# Reading a minibinder's interface with a HicB-like antitoxin protein

The starting design is a helical minibinder of 94 residues: MSEREKRRTRRLLSFAERLHRFLKFNQALLQGKPPEEQDPELSALIDAQFDVFDDAFREFERLVESGASPAIVKAQFFAVLRAAKRYLKLVRLA

Its target is a HicB-like antitoxin domain-containing protein, possibly just one domain of it: MKKKRQFTVIIEEGEDGYLIGTALELKGCHTQGKTVEELLKNIREAIELYLEVEGVEGEEEPYIKEIVGIQKVAV

Backbone model:
Amino acid sequence: MKKKRQFTVIIEEGEDGYLIGTALELKGCHTQGKTVEELLKNIREAIELYLEVEGVEGEEEPYIKEIVGIQKVAV
Amino acid sequence: MSEREKRRTRRLLSFAERLHRFLKFNQALLQGKPPEEQDPELSALIDAQFDVFDDAFREFERLVESGASPAIVKAQFFAVLRAAKRYLKLVRLA
Repeated sequence: MKKKRQFTVIIEEGEDGYLIGTALELKGCHTQGKTVEELLKNIREAIELYLEVEGVEGEEEPYIKEIVGIQKVAV
Repeated sequence: MSEREKRRTRRLLSFAERLHRFLKFNQALLQGKPPEEQDPELSALIDAQFDVFDDAFREFERLVESGASPAIVKAQFFAVLRAAKRYLKLVRLA
């Protein structure tokens, strides 16, 4: 179900003037950023890495890129 | 090595580097938690598994830098991924 791919991100102030983001549904999925915009970009990447690693089966490589939804739709 | 194989190797390296930075940051957060908030036996297992992952990543880097065959590089890449997966499984128990 595609609905399982929405994640709750908790944003907190960390030390040294940066923000820490946590994907609530994924234990151990944290990242940081100096702005909310940067943090959301970084946590999206962290979630994708986390899910790719969790999905590793045998010797199938993670799906690392060639199909980006925007490129398929784009122009 | 063909250009396709070189490009794939760069993509594998980029992925592994991002994964390493991601898990290293998360490990640092875990190690910064107060000891009374942690199960000492589980924490020791998590720390040890992080070291296994870190060692696998360093070996992957060495193989790429030395020009090892694509098959050897790919095999070590999956060793990195499996070590990362075990790490995350332990973290989920904490």

Binder helix 1 lays F15, L19 and F22 against the target helix carrying L49, Y50 and V53, while binder F25 and N26 meet a target strand. Binder helix 3 covers target V53 too, and follows the acidic loop beyond it. All structures and outcomes here are computed, and none has been checked by experiment. Each variant modifies the current lead, initially the starting design.

## Helix 3 and the acidic loop

Binder R82 grazes target E59, and binder A84 rests on target V53. What do the replacements R82Q and A84Q do together?

They bring a large predicted loss, with no reliable placement of the binder. Glutamine may be too bulky for the alanine's space, but the two effects cannot be separated.

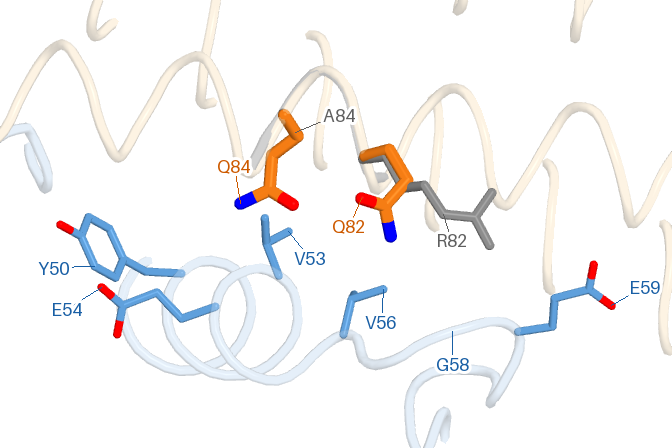
R82Q and A84Q laid onto the earlier pose near target V53 and E59, with old side chains gray, new ones orange and target residues blue. Only one of the repeated predictions is pictured each time, with dashes for its possible hydrogen bonds; the description keeps to bonds found in a majority of the models.

Binder F77 lies against target P62, and binder L81 against target V56 and P62. How does F77A with L81F fare?

It underperforms in silico. F81 keeps the leucine's partners, but A77 has no lasting contact, and target V53 trades binder A84 for F15. A ring at 81 apparently cannot make up for the one removed at 77.

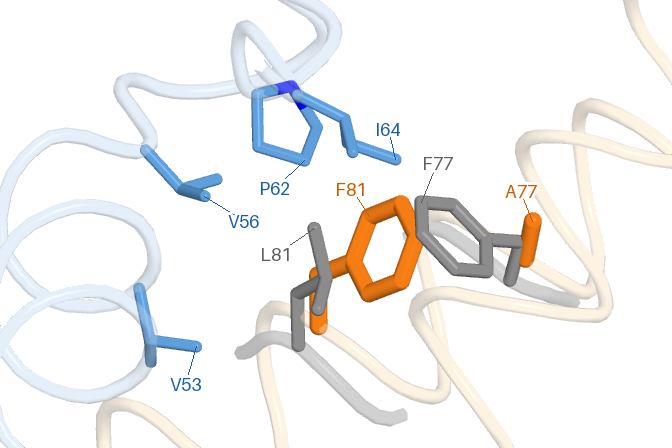
F77A and L81F beside target V53, V56, P62 and I64.

Binder F78 covers target V56 and E59 through E61, while binder R92 forms a salt bridge with target E54. What follows from F78M with R92Q?

The pair is predicted to be beneficial, and this variant becomes the current lead. M78 touches target E60 and E61, Q92 hydrogen-bonds to target Y50 and E54, and binder R18 reaches target E45. Flexible methionine may suit the loop, or glutamine's hydrogen bonds may outweigh the salt bridge; neither can be credited alone.

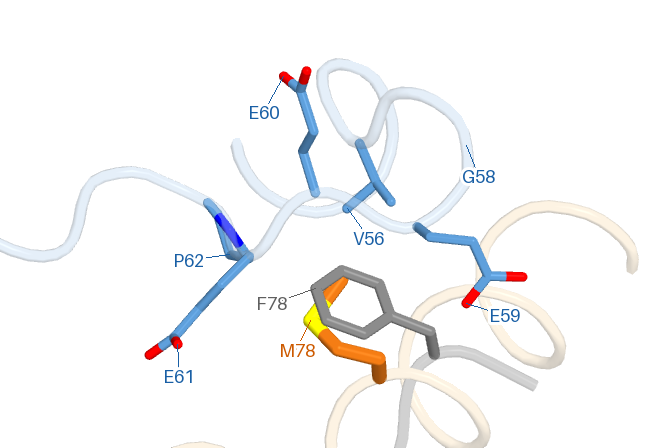
F78M against the target loop from V56 to P62.

## The target's strand and helix

Binder F25 spreads over target H30, T31 and Q32. What happens with F25N?

The result is a predicted loss. N25 only brushes target T31 and Q32, and binder N26 stops packing against target H30, although it gains a hydrogen bond to the backbone of target G28. A small amide probably cannot cover the strand as a broad ring does.

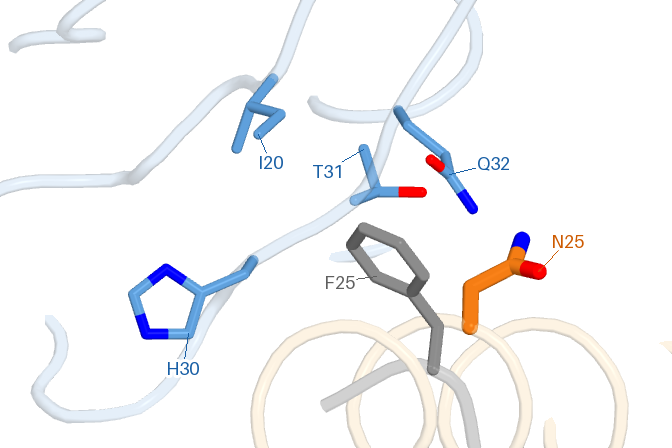
F25N beside target I20, H30, T31 and Q32.

In the current lead, binder R82 forms a salt bridge with target E59, and binder L88 sits on target Y50 and V53. What comes of R82K with L88N?

This is predicted to be severely damaging, and no dependable pose emerges. Lysine keeps the charge, so burying a polar asparagine is a plausible cause, though arginine's shape could matter as well.

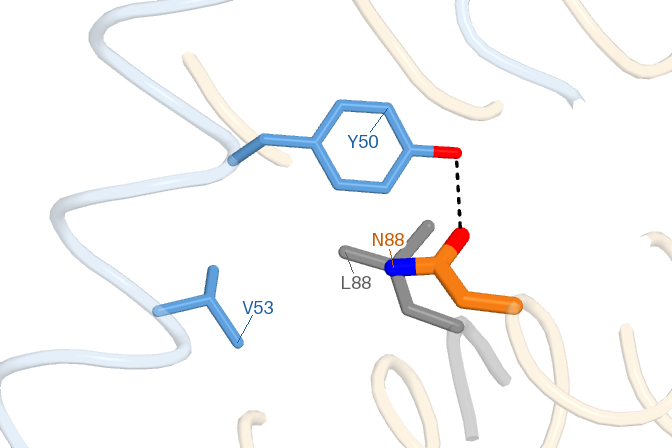
L88N next to target Y50 and V53.

Binder F15 contacts target L49, E52 and I64. How does F15M compare?

It is predicted to diminish binding. M15 holds target L49 and E52 but loses I64, suggesting that the ring's breadth is needed to span helix and loop.

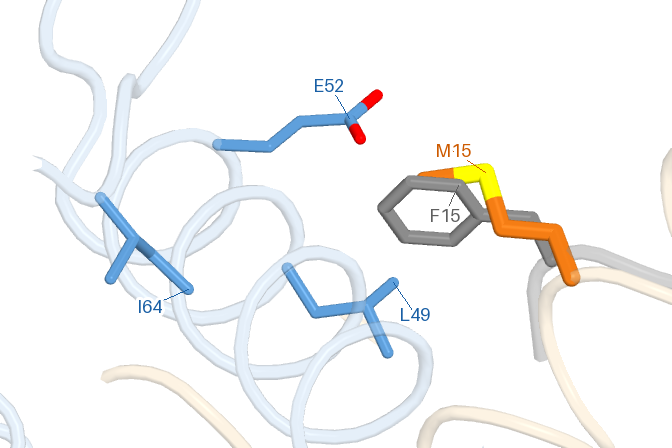
F15M among target L49, E52 and I64.

Binder A84 meets target V53, while binder V91 skims target K27 and G28. What is the effect of A84F with V91Q?

A large predicted loss follows, leaving the binder's position uncertain. Since V91 contributes little contact, crowding by the new ring seems the likelier cause, but this variant does not isolate it.

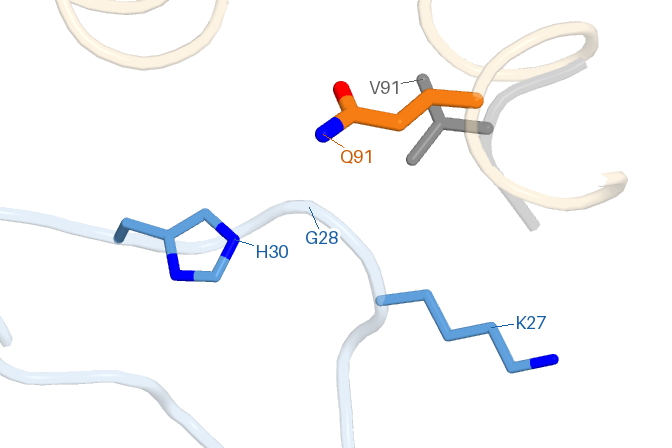
V91Q near target K27, G28 and H30.

## Around target E61

Binder R8 forms a salt bridge with target E61, and binder L81 leans on target V56 and P62. What do R8K and L81F do?

They are predicted to be deleterious. K8 finds no steady partner, and F81 shifts to target E52 and V53. Binder M78 and R82 lose their loop contacts too. Either replacement could be loosening the hold on that loop.

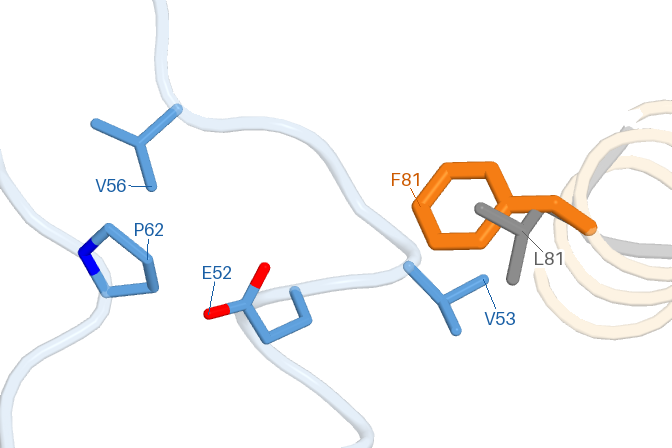
L81F with target E52, V53, V56 and P62.

What if binder R8, paired with target E61, alone undergoes the replacement R8Y?

The variant underperforms in silico. Y8 makes no persistent contact, binder M78 leaves target E60 and E61, and binder L81 leaves target P62. A positive charge near target E61 may keep the loop in place for these other residues.

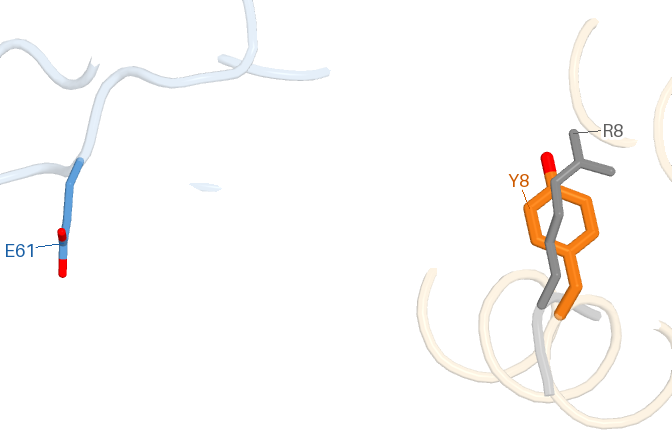
R8Y near target E61.

## Around target Y50

Binder Q92 hydrogen-bonds to target Y50 and E54, and binder R82 pairs with target E59. How does R82Q with Q92Y turn out?

It is predicted to diminish binding sharply. Q82 hydrogen-bonds to the backbone of target G58, while Y92 lies against target K27 with a backbone hydrogen bond. These contacts seem poor substitutes for the original polar ones, though each replacement's share is unknown.

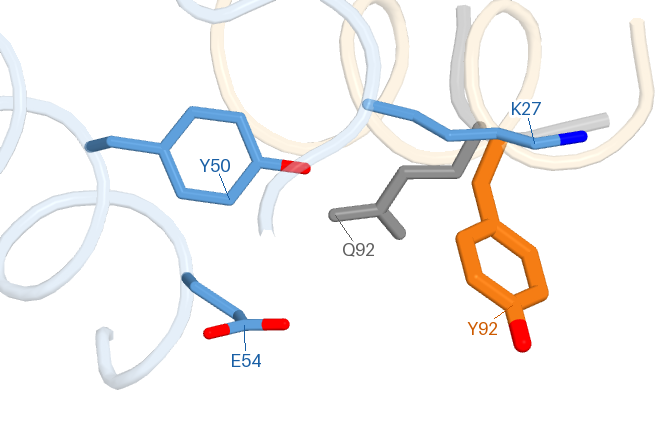
Q92Y with target K27, Y50 and E54.

Binder F22 nestles among target C29, A46, L49 and Y50, and binder Q92 links target Y50 and E54. What results from F22L with Q92R?

The pair gives a predicted loss. R92 regains its salt bridge to target E54, but L22 reaches only target C29. Among other shifts, binder R18 loses target E45, and binder N26 loses its hydrogen bond to target H30. Leucine probably underfills the pocket, although the reversal at 92 may contribute.

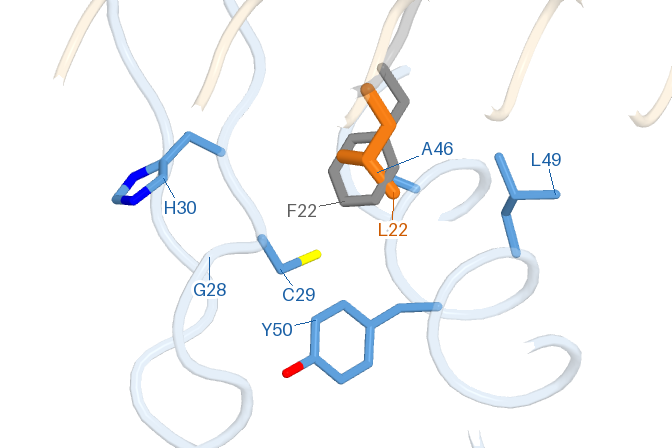
F22L among target C29, A46, L49 and Y50.

And what does F22T alone do in that same pocket?

It is predicted to be strongly deleterious, with no trustworthy pose. Threonine is small and partly polar, so it presumably leaves most of the ring's space empty.

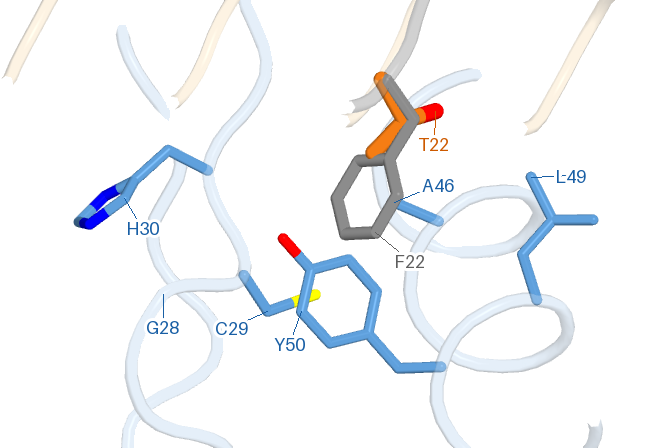
F22T among target C29, A46, L49 and Y50.

## Along binder helix 1

Binder L12 makes only glancing contact with target E61 and I64. What does L12R do?

It outperforms the current lead in silico and takes its place, carrying M78 and Q92 forward. R12 takes over the salt bridge to target E61 from binder R8, and binder F77 now touches that glutamate too. Position 12 may simply present the charge from a better angle.

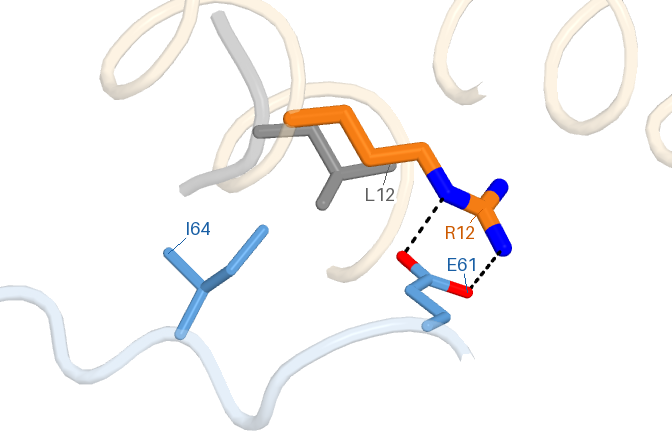
L12R beside target E61 and I64.

Binder F15 touches target L49, E52 and I64, and binder L88 touches target Y50 and V53. How do the larger residues of F15W with L88Y fare?

They produce a large predicted loss. Both keep their partners, and W15 adds target V53. However, binder F22 moves from target C29 and Y50 toward T31 and E45, and binder R18 leaves target L49. Extra bulk at either site may lever helix 1 out of its seat.

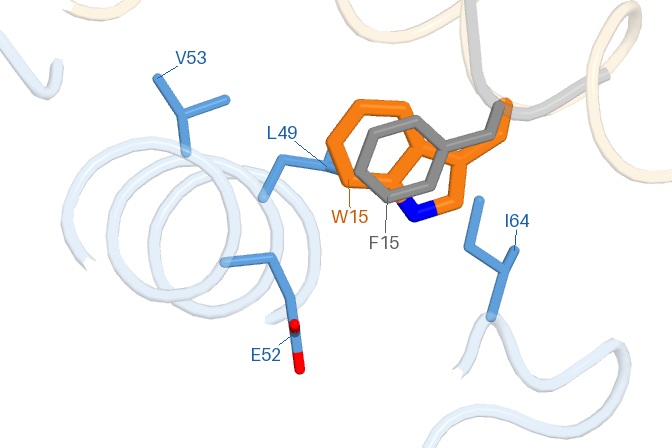
F15W with target L49, E52, V53 and I64.

Binder L19 presses against target V53. What follows from L19D?

This is predicted to be highly damaging, and the binder cannot be placed with confidence. A carboxylate facing valine would likely shed water without gaining a polar partner.

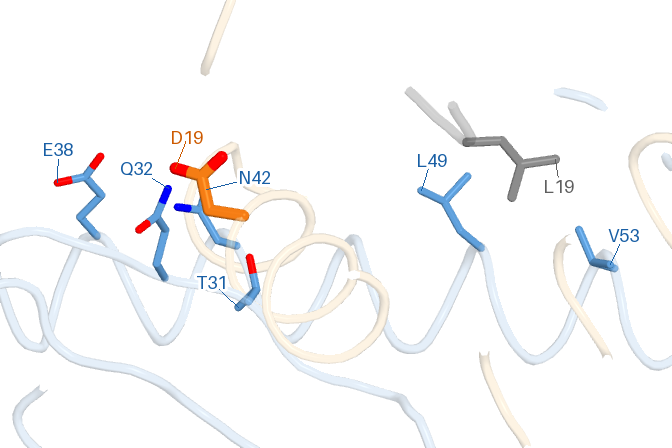
L19D laid onto the earlier pose, with target residues including L49 and V53.

## Along binder helix 3 and its adjoining loop

Binder R82 still forms its salt bridge with target E59. What is the effect of R82Y?

The predicted loss is large. Y82 merely skirts target V56 and G58. Some contacts appear elsewhere, but binder F15 loses target I64 and binder F22 loses target Y50. Arginine may help align the whole interface, consistent with the earlier variants that replace it.

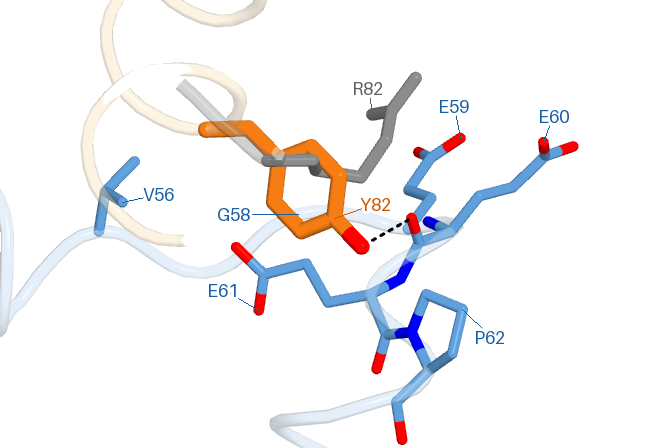
R82Y beside target V56 and G58 through P62.

Binder A84 offers target V53 just a methyl group. How does A84I compare?

It is predicted to diminish binding greatly. I84 still meets target V53, and binder K85 joins it, but binder L88 loses that contact. Together with the glutamine and phenylalanine variants, this suggests that only a small side chain lets the helices approach closely.

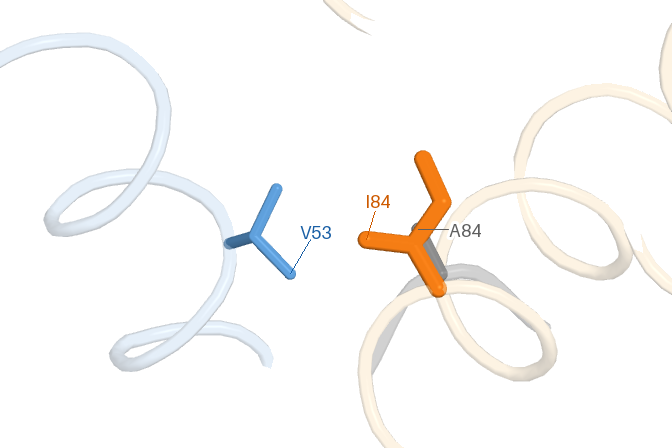
A84I against target V53.

Binder A94, in the loop after helix 3, has only faint contact with target K27. What does A94E do?

It brings a large predicted loss and no credible pose. The contacts do not explain this, since a glutamate near a lysine would ordinarily look reasonable.

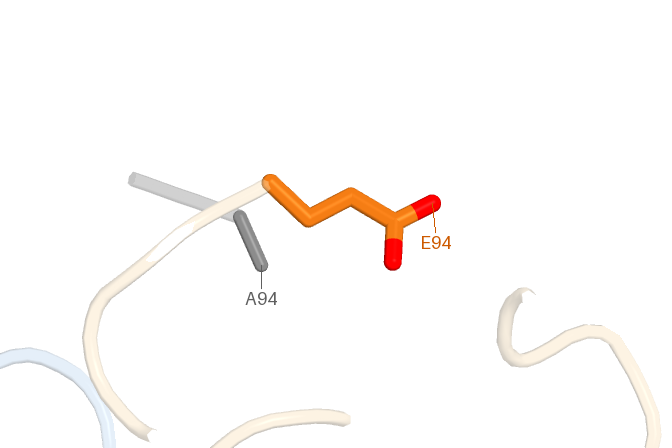
A94E laid onto the earlier pose, with no target residue close enough to draw.

## The whole interface

The best design overall carries L12R, F78M and R92Q, a large predicted gain over the start, and its modelled interface is confident. Its sequence is: MSEREKRRTRRRLSFAERLHRFLKFNQALLQGKPPEEQDPELSALIDAQFDVFDDAFREFERLVESGASPAIVKAQFMAVLRAAKRYLKLVQLA

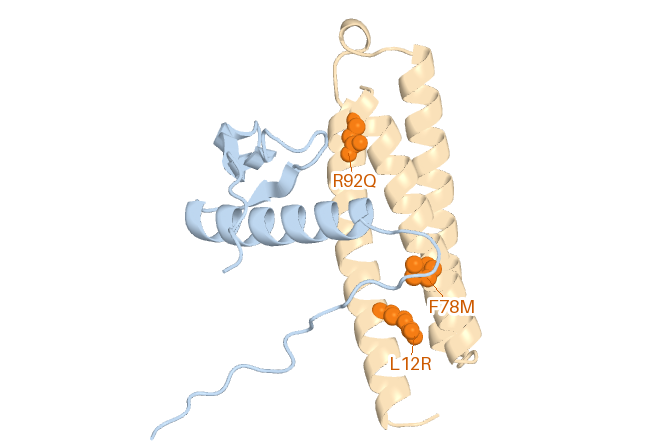
The final complex, with the target pale blue, the binder pale orange and side chains that differ from the start as orange spheres.

The predictions favor a closely fitted hydrophobic core. On binder helix 1, that means F22 in the pocket of target C29, A46, L49 and Y50, F25 across the strand, F15 reaching target I64, and L19 on target V53. On helix 3, they favor a small alanine at 84 and, on the evidence of paired replacements only, keeping F77, L81 and L88.

Around this core, they favor binder arginines at 12 and 82, facing target E61 and E59. Binder M78 on the acidic loop and Q92 beside target Y50 and E54 are favored as a pair.

They argue against shrinking the aromatic anchors, putting polar or charged groups against target V53, adding bulk where the fit is already close, removing positive charge from beside the acidic loop, and ending the binder with glutamate.